Biochemist: The target is the RsbT co-antagonist protein RsbRD N-terminal domain-containing protein, from an unclassified member of the Parcubacteria group.

Its sequence is: MHEIQEALGELWNAVERLRAVRDGEQLNGFLAGLAPETEFAVIKLQAGIKTLLPEPSGKVQTALEVAERIEKTAFDMWAKRDATLLPGVLTRWADEITLSLRSIYRLLNINSPTV

The starting binder, a nanobody numbered sequentially along its chain, is: QVQLQESGGGLVQAGGSLRLSCAASGSLSSFYRVGWYRQAPGKEREFVAGIILRSRADYADSVKGRFTISRDNAKNTVYLQMNSLKPEDTAVYYCAVGRTIDLRDLSFGESLLDYWGQGTQVTVSS

Predicted structure:
């Protein structure tokens, strides 16, 4: 239980950090640090889900797959860590993670801390 | 207390390919660093390729674009696909794994690796 809550908290922190970057701000390794943190949080989240809900239901399996979308977003962040980004890319990544987190709360029937 | 065994080495002509395998005696899923290193005669051992976390690969500049590291946790195996081989790739190749995760240090320095294989010889003839 607390492993799931910790991982979800870390993923919300990643969203907040992506949204806090101002237009034109130099990233200087921001994505190189944030991407592995995000991936590790996904690894912990999936491990926690499998431990708490060991018998796969359709909703549990779908929640694990939705968590994989966050990992894909983290991979994109890593791939572009040294690139010049188009405007709105960081916001788009934050939105993708937010949508995935809201889906995970719904699929696992757990209360969202960001009602 | 994990044992690692490399295989797939041998003699190959320049421009050729080899695939190295590293079989682990236990689960690789708890190792957040896996890597390949090489040592040519009379030289220090050097980093070749590594994976940190699940899939974040990194490569030495001398092999980038030619070598591909992968891991298969279900088979407890790490692979190194080596393409476009050159005589300077001749070395004993070692696999190594580390359990420690420190997200402030994503490097592959040898102090971060806990277990090492015994090595497999790769010889690239001109």
């Amino acid at each position: 239980m607390h492993e799931i809550q910790e991982a979800l908290g870390e993923l919300w922190n990643a969203v907040e950090r992506l949204r806090a970057v101002r237009d034109g701000e130099q990233l200087n390794g921001f994505l190189a640090g944030l991407a592995p943190e995000t991936e590790f949080a996904v690894i912990k989240l999936q491990a926690g889900i499998k431990t708490l809900l060991p018998e796969p239901s359709g909703k549990v399996q779908t929640a694990l797959e939705v968590a994989e979308r966050i990992e894909k977003t983290a991979f994109d962040m890593w791939a572009k860590r040294d690139a010049t980004l188009l405007p709105g890319v960081l916001t788009r990544w934050a939105d993708e993670i937010t949508l995935s987190l809201r889906s995970i709360y719904r699929l696992l029937n757990i209360n969202s801390p960001t009602v | 207390q994990v044992q690692l065994q490399e295989s797939g080495g041998g003699l190959v002509q320049a421009g050729g390919s080899l695939r190295l395998s590293c079989a682990a005696s236990g689960s690789l899923s708890s190792f957040y660093r896996v890597g390949w290193y090489r040592q040519a005669p009379g030289k220090e051992r050097e980093f070749v390729a590594g994976i940190i976390l699940r899939s974040r690969a990194d490569y030495a500049d001398s092999v980038k674009g030619r070598f591909t590291i992968s891991r298969d946790n279900a088979k407890n195996t790490v692979y190194l696909q080596m393409n476009s081989l050159k005589p300077e790739d001749t070395a004993v190749y070692y696999c190594a794994v580390g359990r420690t995760i420190d997200l402030r240090d994503l490097s592959f320095g040898e102090s971060l690796l806990d277990y090492w294989g015994q090595g497999t010889q790769v010889t690239v003839s001109s």

Structural biologist: Every structure and binding outcome we discuss is a computed prediction, not a measurement.

Biochemist: What's the verdict on the first mutant of the binder, Y to L at position 32 with I to L at position 52?

Structural biologist: Favourable: predicted binding improves, and this becomes the running best. In CDR1, L32 rests against the target's F40, as the tyrosine does. Position 52, in CDR2, has no lasting target contact with either side chain, but its neighbour L53 gains one with the target's I43. The loop may settle better against that hydrophobic surface, though I can't credit either change alone.

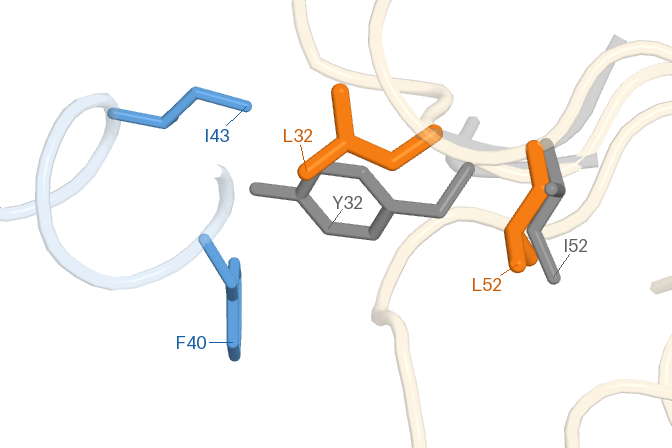
Y to L at position 32 and I to L at position 52 near target F40 and I43, with old side chains gray, new ones orange and target residues blue. Throughout, dashed lines are the polar contacts of just the one model drawn; some don't hold up in repeat predictions, and the text doesn't count them.

Biochemist: Is L to V at position 32, with S to F at position 55, favourable or unfavourable?

Structural biologist: Strongly unfavourable in the prediction. In the running best, L32 lies against the target's F40, and S55 in CDR2 just grazes the target's E39 and F75. The mutant can't be placed reliably, so I have no new contacts to read. Valine may fit poorly, or phenylalanine may be too bulky.

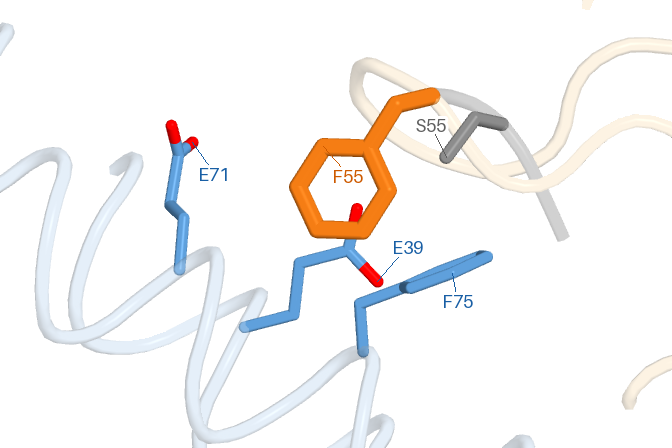
S to F at position 55, with target E39, E71 and F75.

Biochemist: Does binding rise after R to T at position 54 and S to T at position 55?

Structural biologist: No, predicted binding falls steeply. The binder's R54, in CDR2, forms a salt bridge with the target's E71, hydrogen-bonds to its Q46, lies along its I43 and makes a backbone hydrogen bond to its E39. The mutant has no dependable binding mode. Short, uncharged threonine probably can't replace that arginine, but the other change may contribute.

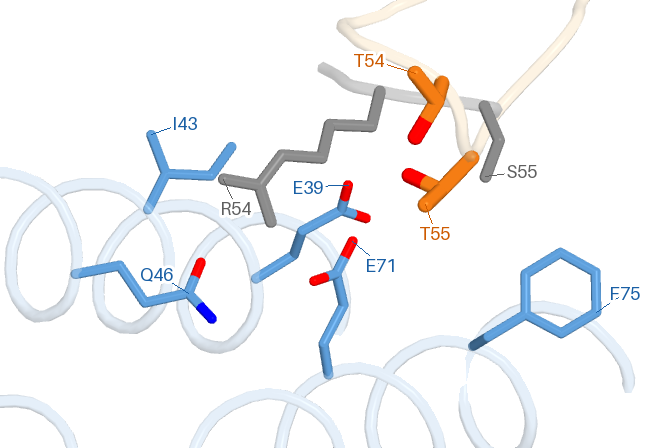
R to T at position 54 and S to T at position 55, overlaid on the earlier design's pose, with target E39, I43, Q46, E71 and F75.

Biochemist: After S to T at position 55 alone, does the nanobody bind more or less avidly?

Structural biologist: Less avidly, the prediction suggests. Serine only brushes the target's E39 and F75, yet with threonine the binder's placement becomes uncertain. Those light contacts don't explain why an extra methyl group hurts in this background. The loss is milder than the previous one, suggesting that replacing R54 does damage of its own.

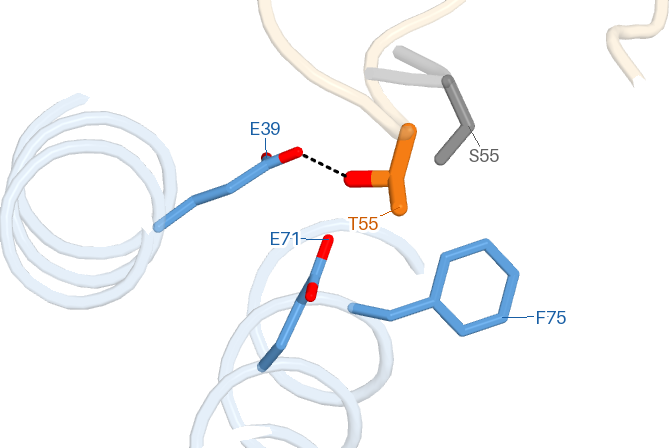
S to T at position 55, with target E39, E71 and F75.

Biochemist: Categorise L to F at position 53 with R to G at position 54: affinity-enhancing, affinity-reducing or affinity-neutral.

Structural biologist: Predicted to be sharply affinity-reducing. The binder's L53 nestles among the target's P36, E39, F40 and I43, where a rigid ring might not fit. Glycine removes the side chain that reaches the target's Q46 and E71, and may loosen the loop. The modelled complex is unreliable, and either change could be responsible.

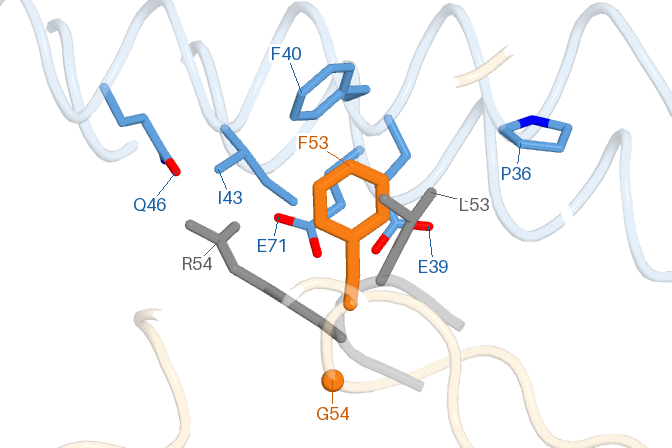
L to F at position 53 and R to G at position 54, overlaid on the earlier design's pose, with target P36, E39, F40, I43, Q46 and E71.

Biochemist: Briefly, what is the expected effect of R to Y at position 56 with L to R at position 103?

Structural biologist: It's expected to diminish binding greatly. R56, in CDR2, pairs with the charge of the target's E39, hydrogen-bonds to the backbone of its A35, and lies across its A35, P36, E39 and W78. L103, in CDR3, covers the target's P36, E37 and F40. No convincing arrangement emerges for the mutant. A charge beside proline and phenylalanine could be costly, but the tyrosine's effect can't be separated out.

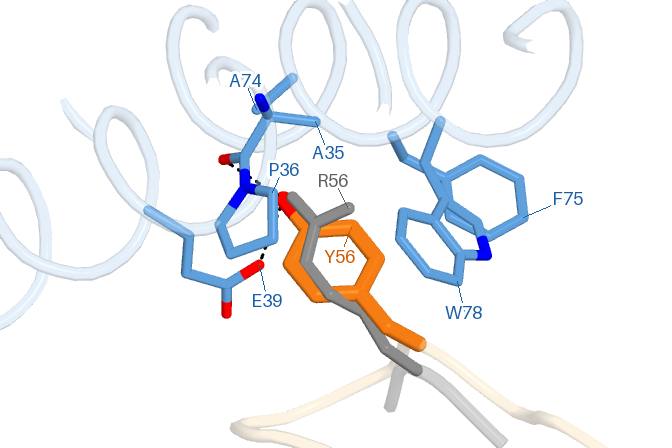
R to Y at position 56, with target A35, P36, E39, A74, F75 and W78.

Biochemist: What's the verdict on L to K at position 32 with R to F at position 56?

Structural biologist: Neutral. Predicted binding is about unchanged, so neither is kept. K32 only skims the target's F40. F56 gives up arginine's salt bridge and hydrogen bond, but touches the same target residues plus A74 and F75.

Elsewhere, the binder's L52 meets target P36, and its A57 gains a backbone hydrogen bond to target W78. Its R54 trades the backbone hydrogen bond to target E39 for packing, and its L103 loses target P36 and F40. Gains and losses seem to cancel, hinting that position 56 can do without a charge.

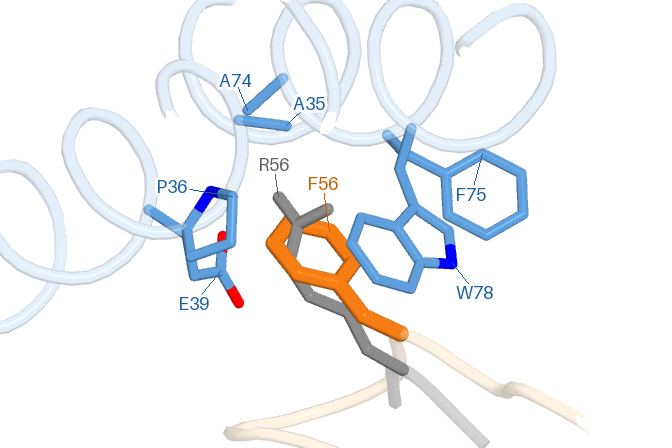
R to F at position 56, with target A35, P36, E39, A74, F75 and W78.

Biochemist: Is R to Q at position 56 favourable or unfavourable for binding?

Structural biologist: Unfavourable, as modelled, and the mutant's position on the target is uncertain. Glutamine can't form arginine's salt bridge with the target's E39, and its polar amide probably offers little in return against the target's P36 and W78.

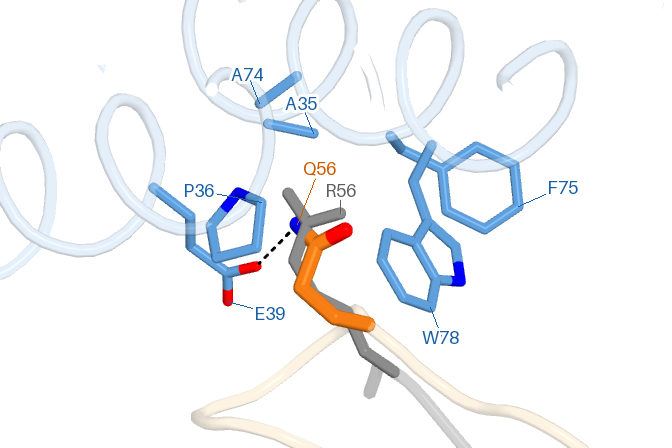
R to Q at position 56, with target A35, P36, E39, A74, F75 and W78.

Biochemist: Does binding rise after L to I at position 32?

Structural biologist: No, computed binding falls a long way. Leucine sits against the target's F40, whereas the isoleucine mutant yields no trustworthy complex. The two are equal in size, so shape is the likely cause. Isoleucine, like the earlier valine, branches right beside the backbone, which CDR1 may tolerate poorly here. Tyrosine, leucine and lysine don't.

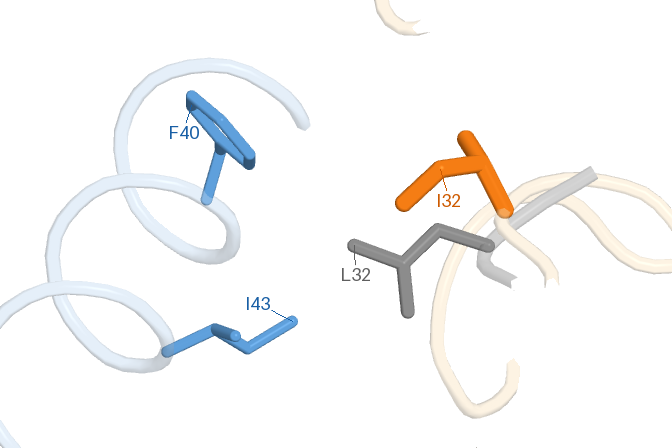
L to I at position 32, with target F40 and I43.

Biochemist: After R to L at position 56, does the nanobody bind more or less avidly?

Structural biologist: Far more avidly, by prediction, and this becomes the running best. Leucine loses the salt bridge and the contacts with the target's A35, but still fits against its P36, E39 and W78. The binder's L52 now reaches target P36, and its S55 hydrogen-bonds to target E39 through both backbone and side chain.

I infer that the proline and tryptophan prefer a compact hydrophobic partner, while serine takes over the glutamate's polar needs. That fits polar glutamine faring worse, and bulkier phenylalanine only breaking even, albeit alongside another change.

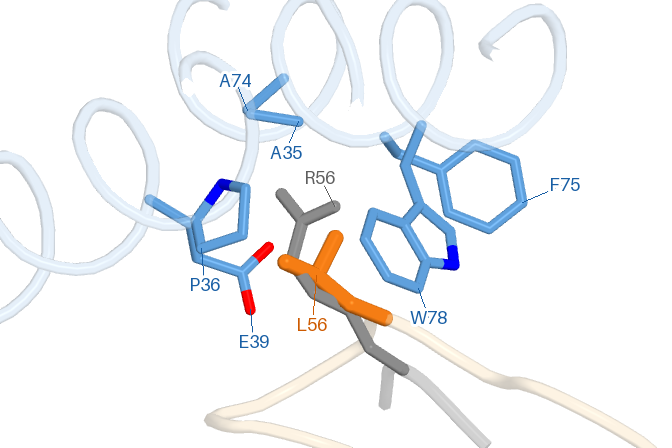
R to L at position 56, with target A35, P36, E39, A74, F75 and W78.

Biochemist: How would you categorise L to Y at position 32 with S to T at position 55?

Structural biologist: Affinity-enhancing in the prediction, and both join the running best. The restored Y32 gives up leucine's contact with the target's F40 and only grazes its I43. T55 keeps serine's hydrogen bonds and adds packing against the target's E39, E71 and F75.

The same threonine is unfavourable in the earlier background containing L32 and R56. Perhaps L56 lets position 55 sit where the methyl group is useful, although Y32 may also matter.

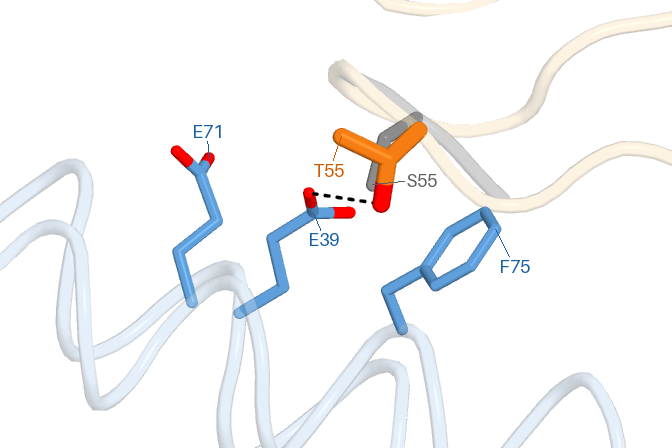
S to T at position 55, with target E39, E71 and F75.

Biochemist: In short, what should I expect from L to M at position 53 with R to Q at position 54?

Structural biologist: Binding is expected to diminish severely, with no clear placement for the mutant. Flexible methionine may fill leucine's niche by the target's P36, F40 and I43 less snugly. Glutamine can hydrogen-bond, but lacks arginine's reach and its charge for the target's E71. I can't apportion the loss.

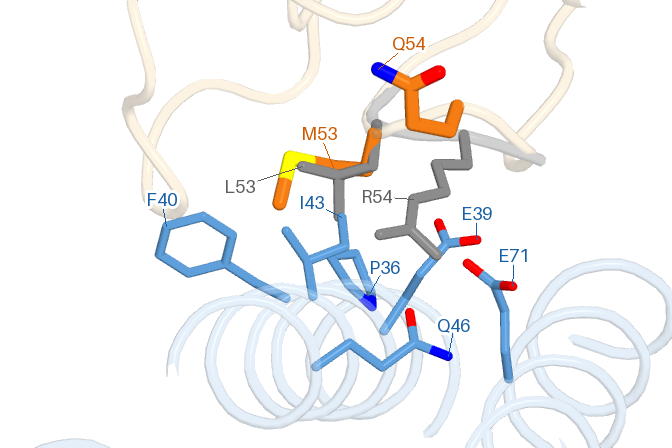
L to M at position 53 and R to Q at position 54, overlaid on the earlier design's pose, with target P36, E39, F40, I43, Q46 and E71.

Biochemist: What's the verdict on L to F at position 53 with L to I at position 103?

Structural biologist: Unfavourable, with much weaker predicted binding. In the running best, both leucines press on the target's P36 and F40, but the mutant's contacts are too uncertain to describe. Both replacements are hydrophobic, so shape probably matters at one position or both.

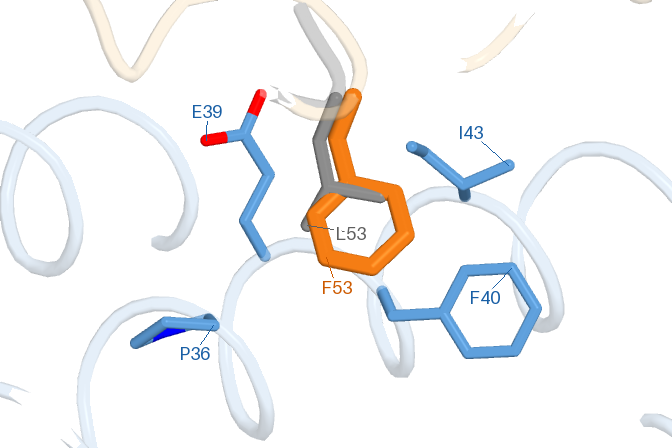
L to F at position 53, with target P36, E39, F40 and I43.

Biochemist: Is L to P at position 52, with D to E at position 58, favourable or unfavourable?

Structural biologist: Very unfavourable, as computed. Proline loses leucine's contact with the target's P36, and the binder's T55 no longer rests on target E71. E58, in CDR2, keeps aspartate's salt bridge with the target's R81. Proline's constrained backbone may distort the loop, though the longer acid could also carry a cost.

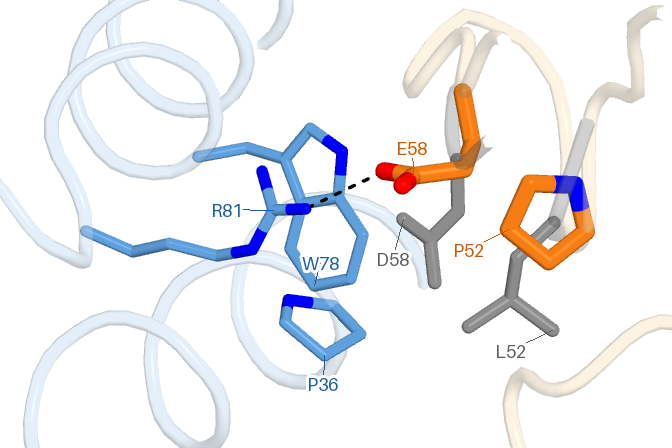
D to E at position 58 and L to P at position 52, with target P36, W78 and R81.

Biochemist: Does binding rise after R to K at position 99 and R to G at position 104?

Structural biologist: No, predicted binding stays roughly flat, and the running best stands. Neither of these CDR3 positions has a persistent target contact before or after, which probably explains the tolerance.

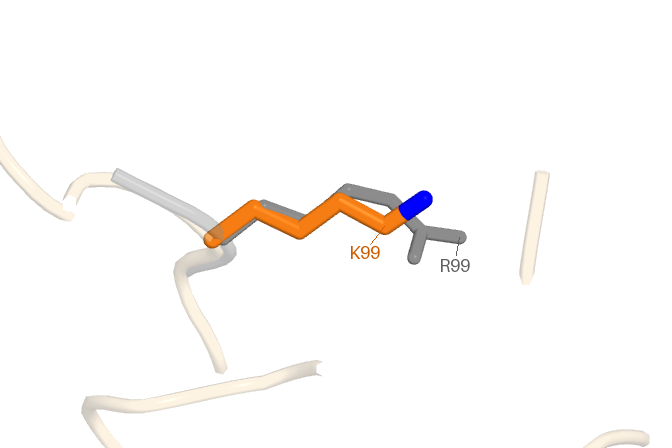
R to K at position 99, with no target residue near enough to draw.

Biochemist: After Y to I at position 32 and L to A at position 103, is binding more or less avid?

Structural biologist: Much less avid, the prediction suggests. I32 loses tyrosine's faint touch on the target's I43, and A103 loses leucine's packing against its P36, E37 and F40. Alanine is presumably too short to cover that patch. However, isoleucine at 32 is harmful by itself in an earlier background, so both may contribute.

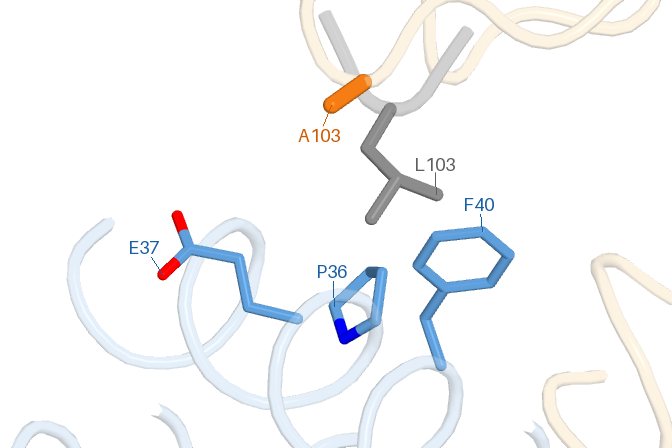
L to A at position 103, with target P36, E37 and F40.

Biochemist: How would you categorise R to G at position 54 alone?

Structural biologist: Predicted to be strongly affinity-reducing, leaving no credible bound arrangement. Glycine has no side chain to lie along the target's I43, hydrogen-bond to its Q46 or pair with its E71. Here the loss belongs to position 54 alone, and probably reflects those missing interactions, perhaps with a floppier loop.

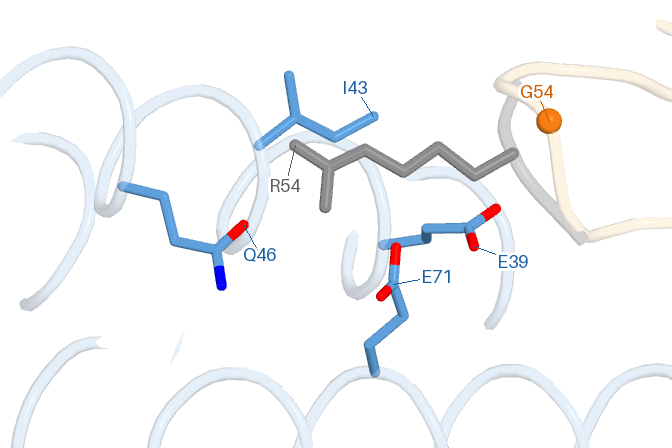
R to G at position 54, overlaid on the earlier design's pose, with target E39, I43, Q46 and E71.

Biochemist: Which design is best overall?

Structural biologist: The one carrying I to L at position 52, S to T at position 55 and R to L at position 56, with position 32 back to tyrosine. It is predicted to bind far better than the start, and its interface is modelled with confidence.

Its sequence is: QVQLQESGGGLVQAGGSLRLSCAASGSLSSFYRVGWYRQAPGKEREFVAGILLRTLADYADSVKGRFTISRDNAKNTVYLQMNSLKPEDTAVYYCAVGRTIDLRDLSFGESLLDYWGQGTQVTVSS

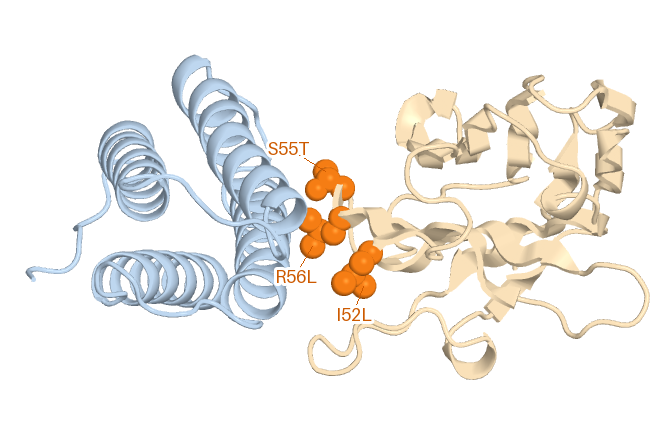
The whole final complex, with the target pale blue, the binder pale orange and side chains that differ from the start as orange spheres.

Biochemist: So what does this target want from a binder?

Structural biologist: The predictions favour a CDR2 that combines hydrophobic packing with well-placed polar groups on a mostly helical site. The binder's L52, L53 and L56 together cover target P36, F40, I43 and W78. Position 54 wants a long, positive arginine for target Q46 and E71. Position 55 suits a small hydroxyl side chain for target E39, with threonine favoured in the company of L56 and Y32. The binder's A57 adds a backbone hydrogen bond to target W78, and its acidic D58 pairs with R81 in a target loop.

From CDR3, aliphatic side chains complete the surface: I101 on target F40, L103 on target P36, E37 and F40, and L106 on target P36 and W78.

The predictions argue against removing R54, or placing glutamine at 56 or isoleucine at 32. Less directly, since the changes come in pairs, they disfavour replacing L53 or L103, proline at 52, valine at 32 and phenylalanine at 55. They also favour judging each salt bridge by its surroundings: keep arginine at 54, but choose leucine at 56.